# Mutations in a nanobody modelled against a PilT domain protein

The nanobody covered a mostly helical surface of a PilT domain protein from Eubacteriales, where aromatic and aliphatic side chains lay among charged ones. All structures and binding effects described here were computed, not measured.

Target sequence: MRNKPRVVIDTNIFVKSWFDGDEVCNEILSLVDNNKIKLLFSQETIGELFYIVKKFSVKNMSSKRPRLRLLFLLSEVFYEADSVNTIDTECPKLNDKYDEMFLKCALEGNADYLITDDFKSGLHSVEGFRVKIVSSEDFMKIYKKIKCPVKDL

Starting nanobody: DVQLVESGGGLVHPGGSLRLSCAASGRTSSIKSMGWFRQAPGKDREFVAAISWRIDSSYYADSVQGRFTISRDNDKNSVYLQMNSLKPEDTAVYYCAARLRLLLNLFRDNYDYWGRGTQVTVSS

Folding the sequences together gives this model.
Amino acid sequence: MRNKPRVVIDTNIFVKSWFDGDEVCNEILSLVDNNKIKLLFSQETIGELFYIVKKFSVKNMSSKRPRLRLLFLLSEVFYEADSVNTIDTECPKLNDKYDEMFLKCALEGNADYLITDDFKSGLHSVEGFRVKIVSSEDFMKIYKKIKCPVKDL
Amino acid sequence: DVQLVESGGGLVHPGGSLRLSCAASGRTSSIKSMGWFRQAPGKDREFVAAISWRIDSSYYADSVQGRFTISRDNDKNSVYLQMNSLKPEDTAVYYCAARLRLLLNLFRDNYDYWGRGTQVTVSS
């Protein structure tokens, strides 16, 4: 297992942290900020995140300067993350195109985990790839086990 | 931990200039961006300017755009605020702040570490 897990994070995890105060999602984002896990983005998943940030800022902010502040901060996040080009990436056909963009990023980027709470396909892995598709709670259980293992018996 | 020490405040006439400095020490390699805030008596603390520690990018509050310039010297772990064309309404205590947690705090006005502040007074 890699010393620093490579992760793709479903946009809804960011939303739950930012707007719902979800404690597990907050912990995951804190791991990214503290450089304990490596965040991956593709051209599609970065576009989704920018859309959500822009939509929320337009709805909740009356001037363009606070929106520029949010974009300034988001560009700092992407400076730290790894970019993945998925234009030619193949993945198992899923009924939900939303799920496909995250899976493509995970496959092309050699992710260890795809963290999502509503992955509709039900897949947990893909043959020939490292990635495990896990909930936010299961990811944190796995991460804590790695970092704080039970003493040998 | 990060420690921030401001300097360069003082008394100046309207139309004058001041340059504030903020020296960072401690866990400075973890700093993602730095900013300046100000608080006038009886008012809430307000944002003034911010600068990226890694990208050549900065942004300003509307009230200071074109008059103030934020800059950095990474070798000295320092950030500066050049304040020109000062007005009486710029009178405030100016605080330096450091942001270490970008993603978690994207929609929050939370900086992780703050200086003690330096007084700027603009009066005749």

Residues are numbered sequentially along each chain, without an antibody numbering scheme. All mutations were in the binder, and each variant was compared with the parent sequence, meaning the best design up to that point.

## 1. Positions 59 and 102

Once phenylalanine in place of Tyr59 and tyrosine in place of Leu102 were introduced, the nanobody was predicted to become a much weaker binder. Tyr59 in CDR2 had rested on the target's Arg69 and Phe72. Leu102 in CDR3 had lain against the target's Glu76 and Val77, its backbone hydrogen-bonded to Asp33. An aromatic ring may have fitted poorly there, but the variant could not be placed reliably.

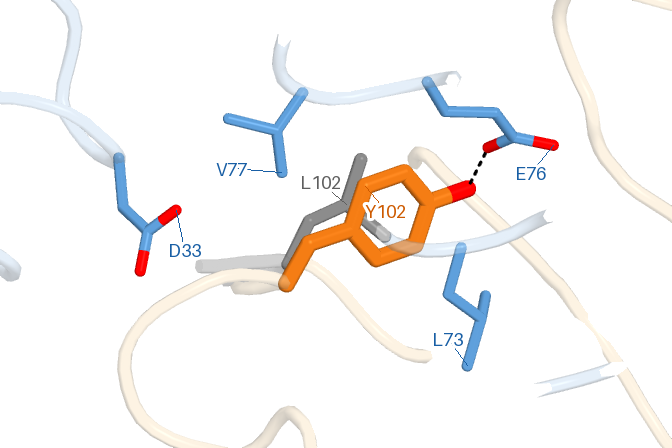
Tyrosine (new, orange) in place of Leu102 (old, gray), with target residues Asp33, Leu73, Glu76 and Val77 in blue. Here and below, any dashes link polar atoms that lie close in one sampled model; only those that persist from model to model count as bonds in the text.

## 2. Positions 58 and 99

Glycine in place of Ser58, with phenylalanine in place of Arg99, was predicted to be far worse than the parent sequence. Ser58 had only grazed the target's Phe72, while Arg99 in CDR3 had touched the target's Leu73, close to the positively charged Arg69. Removing that like-charge pairing might have helped, yet no dependable complex emerged, and the old contacts did not explain why.

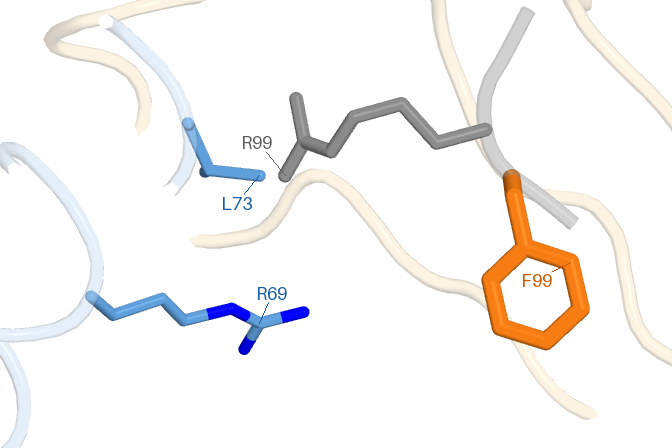
Phenylalanine in place of Arg99, beside target Arg69 and Leu73.

## 3. Positions 58, 101 and 108

The model indicated that alanine in place of Ser58, serine in place of Arg101 and glycine in place of Arg108 together weakened the interface. Arg101 had leaned on the target's acidic Asp33, whereas the other two were peripheral. The binding mode became uncertain, possibly because two CDR3 arginines were lost or because glycine loosened the loop.

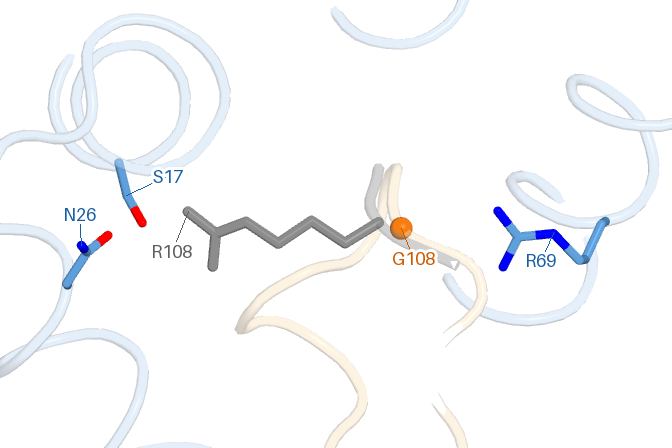
Glycine in place of Arg108, with target Ser17, Asn26 and Arg69.

## 4. Positions 32 and 55

With glutamine in place of Lys32 and tyrosine in place of Ile55, predicted binding became much weaker. Lys32 in CDR1 had hovered near the target's Asp33, Glu76 and Glu80, and Ile55 in CDR2 had packed against the target's Glu76 and Tyr79. No credible arrangement was found. Either the lost charge near acidic residues or the added bulk could have been responsible.

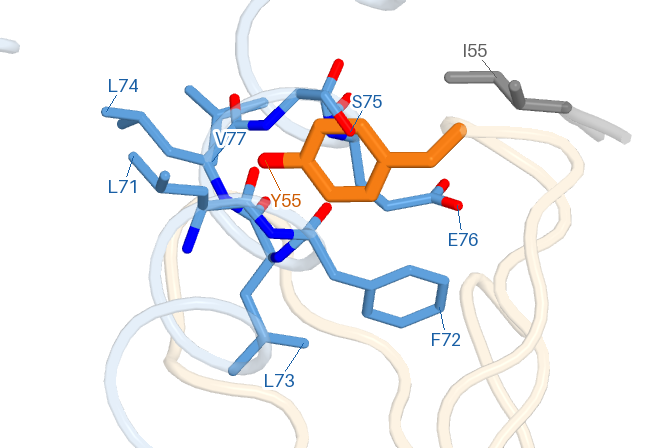
Tyrosine in place of Ile55, overlaid on the earlier pose beside target Phe72, Ser75 and Glu76.

## 5. Positions 102 and 107

Threonine in place of Leu102, with histidine in place of Phe107, fell far below the parent sequence in predicted binding. Phe107 in CDR3 had occupied a hydrophobic patch formed by the target's Trp18, Phe19, Val53, Phe56 and Leu70. Both mutations put more polar side chains against nonpolar surface, which may explain why the binder's position was left unresolved.

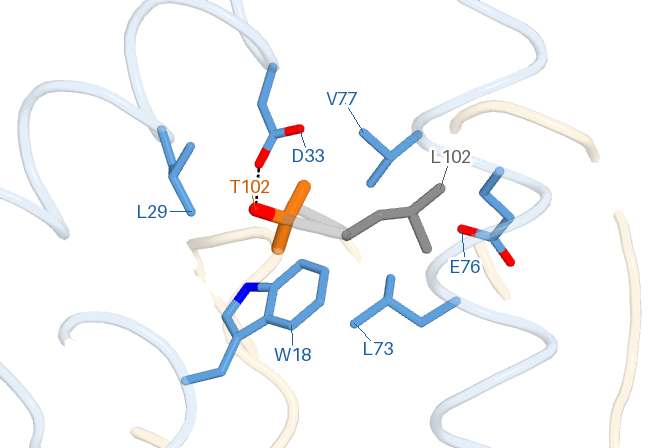
Threonine in place of Leu102, near target Asp33, Leu73, Glu76 and Val77.

## 6. Positions 99 and 108

According to the model, methionine in place of Arg99 and tryptophan in place of Arg108 greatly weakened the interface. Arg108 had only brushed the target's Ser17 and Asn26, and no trustworthy complex was obtained to clarify the loss. As in variant 2, replacing Arg99 beside the target's Arg69 brought no evident benefit, although a second mutation obscured its effect.

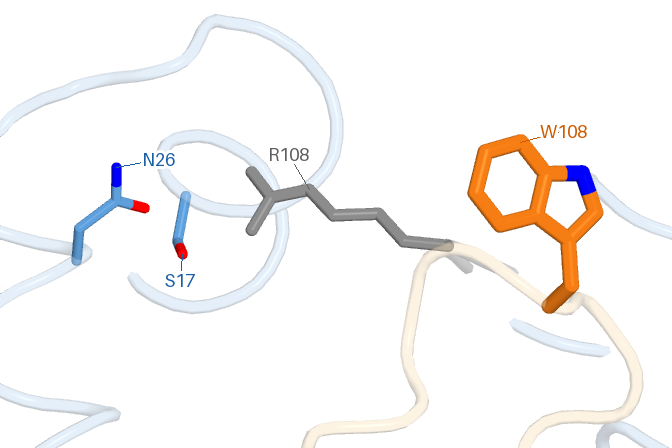
Tryptophan in place of Arg108, overlaid on the earlier pose near target Ser17 and Asn26.

## 7. Positions 53, 59 and 107

Once arginine in place of Trp53, valine in place of Tyr59 and leucine in place of Phe107 were introduced, the nanobody was predicted to bind more tightly. Val59 kept the contacts with the target's Arg69 and Phe72 and added Leu68. Leu107 stayed hydrophobic but reached only the target's Trp18 and Phe19, and Arg53 made no lasting contact where tryptophan had grazed the target's Glu76.

Elsewhere, the binder's framework Phe47 met the target's Arg69, and its Arg54 hydrogen-bonded to the backbone of the target's Glu76. Smaller side chains may have let the binder settle differently, though no single mutation could be credited. This variant became the parent sequence.

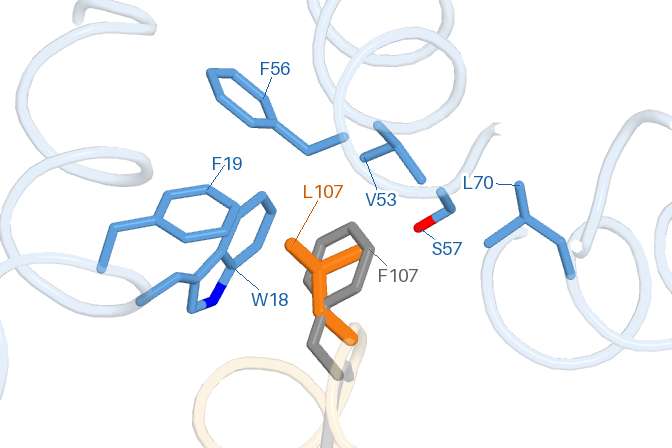
Leucine in place of Phe107, among target Trp18, Phe19, Val53, Phe56 and Leu70.

## 8. Positions 33 and 108

Asparagine in place of Ser33, with isoleucine in place of Arg108, was predicted to be better than the parent sequence. Asn33 in CDR1 preserved the contact with the target's Phe72, and its longer amide side chain also reached and hydrogen-bonded to Glu76. Ile108 had no persistent partner, where arginine had brushed the target's Trp18.

The binder's Lys32 gained packing against the target's Glu80, while its Arg54 lost a salt bridge and backbone hydrogen bond with the target's Glu76. The new Asn33 bond was a plausible but unproven source of the gain. Both mutations were carried forward.

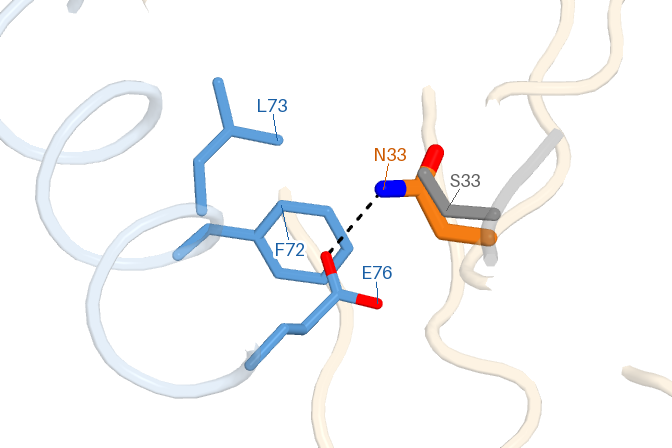
Asparagine in place of Ser33, beside target Phe72, Leu73 and Glu76.

## 9. Positions 32 and 57

In the model, threonine in place of Lys32 and valine in place of Ser57 weakened the interface severely. Lys32 had formed a salt bridge with the target's Glu80, whereas the short, neutral threonine merely skimmed Glu76. Val57 touched the target's Phe72 as serine had. The binder's Ile55 and Leu107 also lost contact with the target's Glu76 and Phe56, respectively. The missing charge pair offered the simplest explanation.

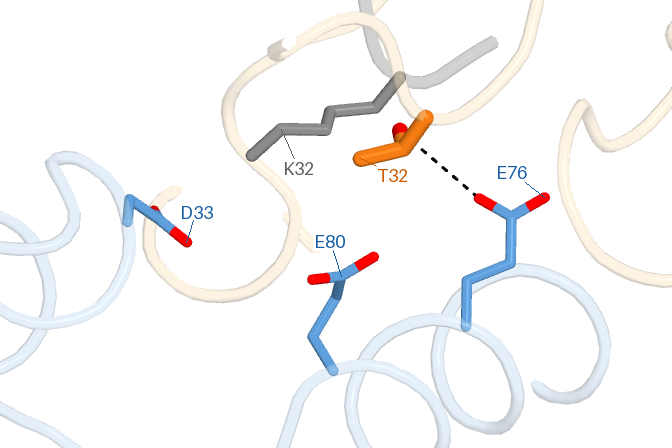
Threonine in place of Lys32, with target Asp33, Glu76 and Glu80.

## 10. Positions 101 and 102

With tyrosine in place of Arg101 and methionine in place of Leu102, the nanobody was expected to bind much more weakly. Tyr101 packed against the target's Asp33, which arginine had only grazed in this parent sequence. Met102 kept its backbone bond to Asp33 and its contact with Glu76, but exchanged the target's Val77 for Leu73. These modest shifts did not account for so large a decline.

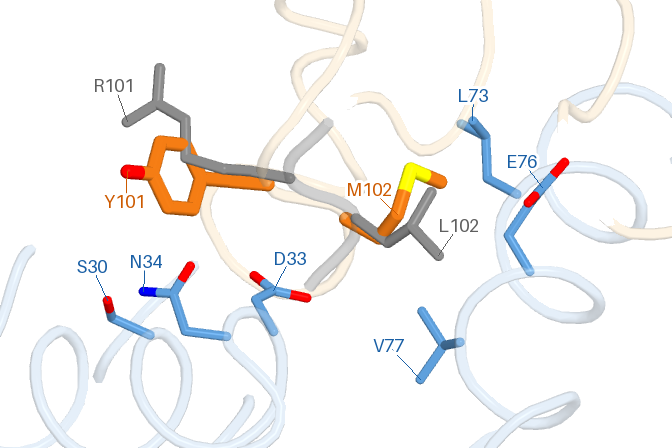
Tyrosine in place of Arg101 and methionine in place of Leu102, near target Asp33, Leu73, Glu76 and Val77.

## 11. Positions 32 and 103

Arginine in place of Lys32, with tyrosine in place of Leu103, surpassed the parent sequence in predicted binding. Arg32 retained the salt bridge to the target's Glu80 and also engaged Asp33, through both a salt bridge and a hydrogen bond to its backbone. The broad guanidinium group probably suited spanning these acids.

Tyr103 in CDR3 kept the backbone bonds to the target's Trp18 and Asp33 and the packing on Val32 and Val77. It gave up Phe14 and Leu29 for Asp33, Leu39 and Glu80, hydrogen-bonding to the last, as befits a hydrophobic ring with a polar tip. The binder's Leu104 gained the target's Leu29, and its Leu106 traded the target's Leu74 for Val77. Both mutations entered the parent sequence, their separate contributions unknown.

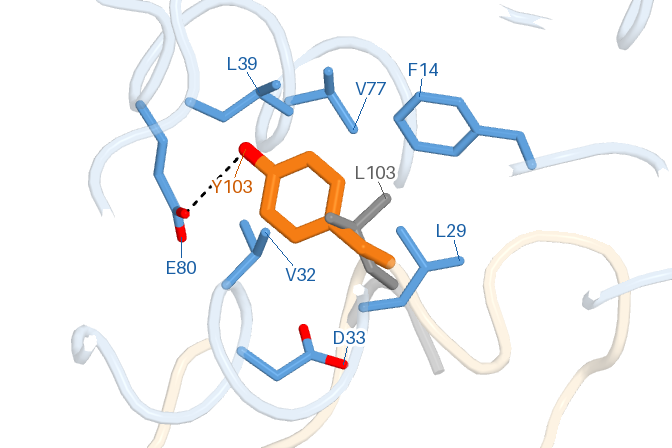
Tyrosine in place of Leu103, among target Phe14, Leu29, Val32, Asp33, Leu39, Val77 and Glu80.

## 12. Positions 57, 106 and 107

The model suggested that threonine in place of Ser57, valine in place of Leu106 and isoleucine in place of Leu107 greatly weakened the interface. Thr57 still met the target's Phe72, but Val106 kept only Trp18, losing Leu73 and Val77. Ile107 no longer held the target's Trp18, Phe19, Val53 or Phe56, and the binder's Ser52 lost its hydrogen bond to the target's Glu76. Hydrophobicity alone seemed insufficient, as side chains branching near the backbone apparently lacked leucine's reach.

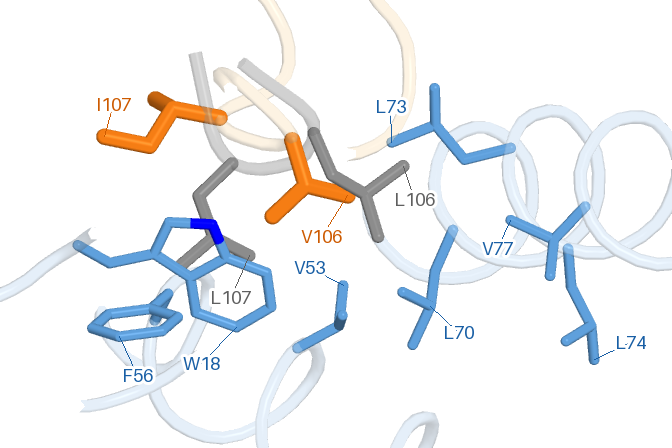
Valine in place of Leu106 and isoleucine in place of Leu107, near target Trp18, Val53, Phe56, Leu73 and Val77.

## 13. Positions 33 and 107

Once serine in place of Asn33 and phenylalanine in place of Leu107 were introduced, predicted binding became far weaker, and the complex could not be modelled with confidence. Asn33 had hydrogen-bonded to the target's Glu76, and Leu107 had covered the patch around the target's Trp18. Both replacements had been accommodated in the starting design, so their cost probably depended on the surrounding sequence.

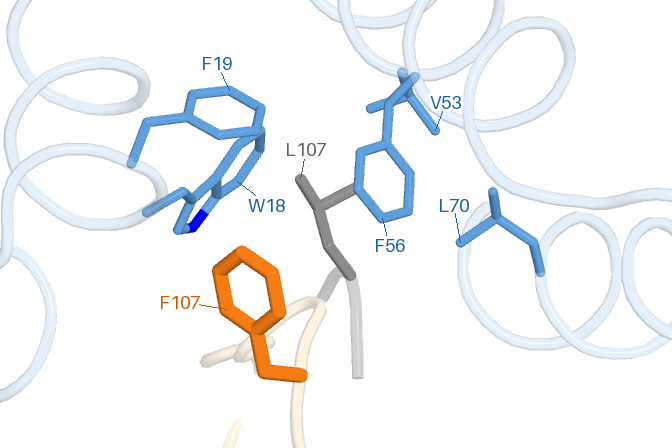
Phenylalanine in place of Leu107, overlaid on the earlier pose among target Trp18, Phe19, Val53, Phe56 and Leu70.

## 14. Positions 33 and 101

Serine in place of both Asn33 and Arg101 was predicted to be much worse than the parent sequence and gave no well-defined complex. The side chains contacting the target's Glu76 and Asp33, respectively, were both shortened. Together with variant 13, this suggested a role for Asn33, although neither variant changed it alone.

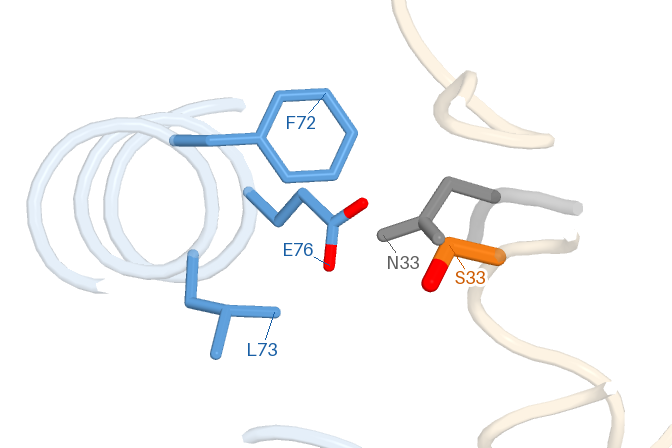
Serine in place of Asn33, beside target Phe72, Leu73 and Glu76.

## 15. Positions 50, 51 and 52

By the model's account, serine in place of Ala50, leucine in place of Ile51 and aspartate in place of Ser52 sharply weakened the interface. In CDR2, Ala50 and Ser52 had flanked the target's Phe72, which Ile51 scarcely reached, and Ser52 had hydrogen-bonded to the target's Glu76. Aspartate would be expected to repel that glutamate, but no reliable structure was available to show this.

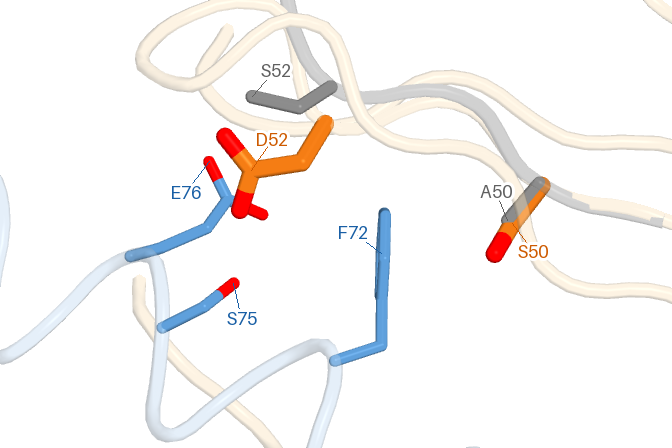
Serine in place of Ala50 and aspartate in place of Ser52, overlaid on the earlier pose near target Phe72, Ser75 and Glu76.

## 16. Positions 32, 59 and 103

With asparagine in place of Arg32, threonine in place of Val59 and lysine in place of Tyr103, the nanobody was predicted to be a much weaker binder, of uncertain orientation. Asparagine could not form the salt bridges to the target's Asp33 and Glu80. Threonine presumably suited the target's Leu68 and Phe72 less well, and lysine risked burying a charge near its Val32, Leu39 and Val77.

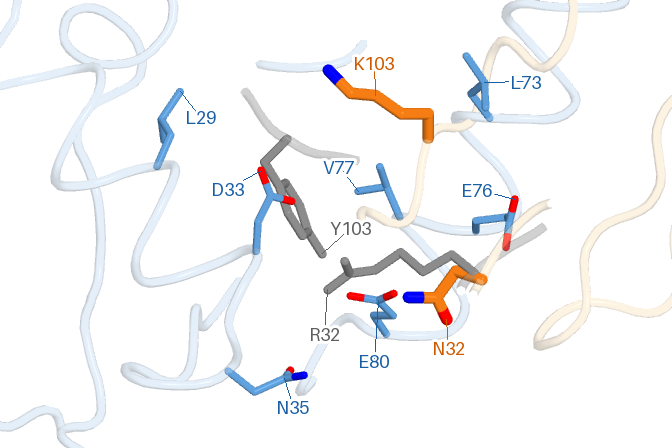
Asparagine in place of Arg32 and lysine in place of Tyr103, overlaid on the earlier pose near target Asp33, Val77 and Glu80.

## 17. Positions 58 and 106

Isoleucine in place of Ser58, with tryptophan in place of Leu106, was computed to bind far less well than the parent sequence. Ser58 had made little contact, whereas Leu106 had fitted among the target's Trp18, Leu73 and Val77. The large indole may have crowded that space, though the lack of a convincing complex left this unconfirmed.

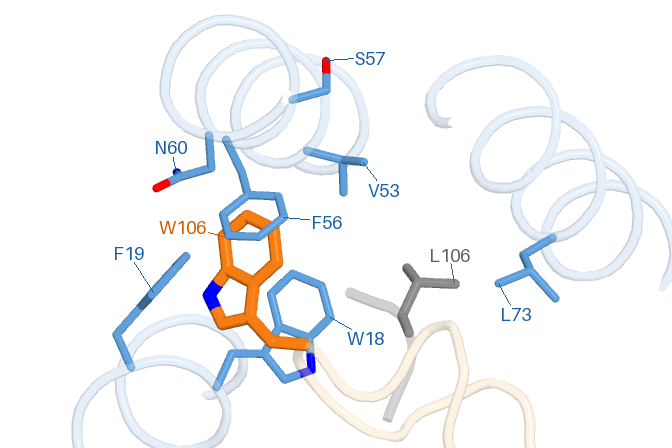
Tryptophan in place of Leu106, overlaid on the earlier pose near target Trp18, Phe19, Phe56 and Leu73.

## The resulting design and the target's preferences

Variant 11 was the best overall, with a confidently modelled interface and far better predicted binding than the starting design. It carried Arg32, Asn33, Arg53, Val59, Tyr103, Leu107 and Ile108 as its mutated residues.

Final nanobody: DVQLVESGGGLVHPGGSLRLSCAASGRTSSIRNMGWFRQAPGKDREFVAAISRRIDSSVYADSVQGRFTISRDNDKNSVYLQMNSLKPEDTAVYYCAARLRLYLNLLIDNYDYWGRGTQVTVSS

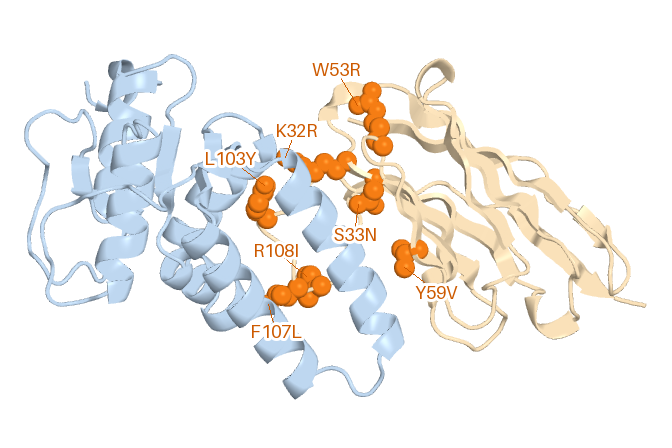
The final complex, with the target in pale blue, the binder in pale orange and side chains differing from the start as orange spheres.

The predictions favored a hydrophobic CDR3, with leucines at 102, 104, 106 and 107 covering the target's Trp18, Phe19, Leu29, Phe56, Leu73 and Val77, and the backbone of binder residues 102 to 104 bonded to the target's Asp33. Around the target's Phe72, they favored the binder's compact Ala50, Ser52, Ser57 and Val59. For the target's acids, they favored hydrogen-bond donors and positive charge: binder Arg32 for Asp33 and Glu80, binder Tyr103 for Glu80, and binder Asn33 and Ser52 for Glu76. The binder's Asp62 and Asp109 paired with the target's Arg65 and Arg69, respectively.

The predictions disfavored variants with a neutral residue at binder position 32, an acid at 52, replacements for Arg99, Arg101 or Leu102, or shorter-reaching side chains at 106 and 107. Tryptophan at 106 and histidine at 107 also accompanied losses. Because mutations were always tested in combination, each preference remained an inference.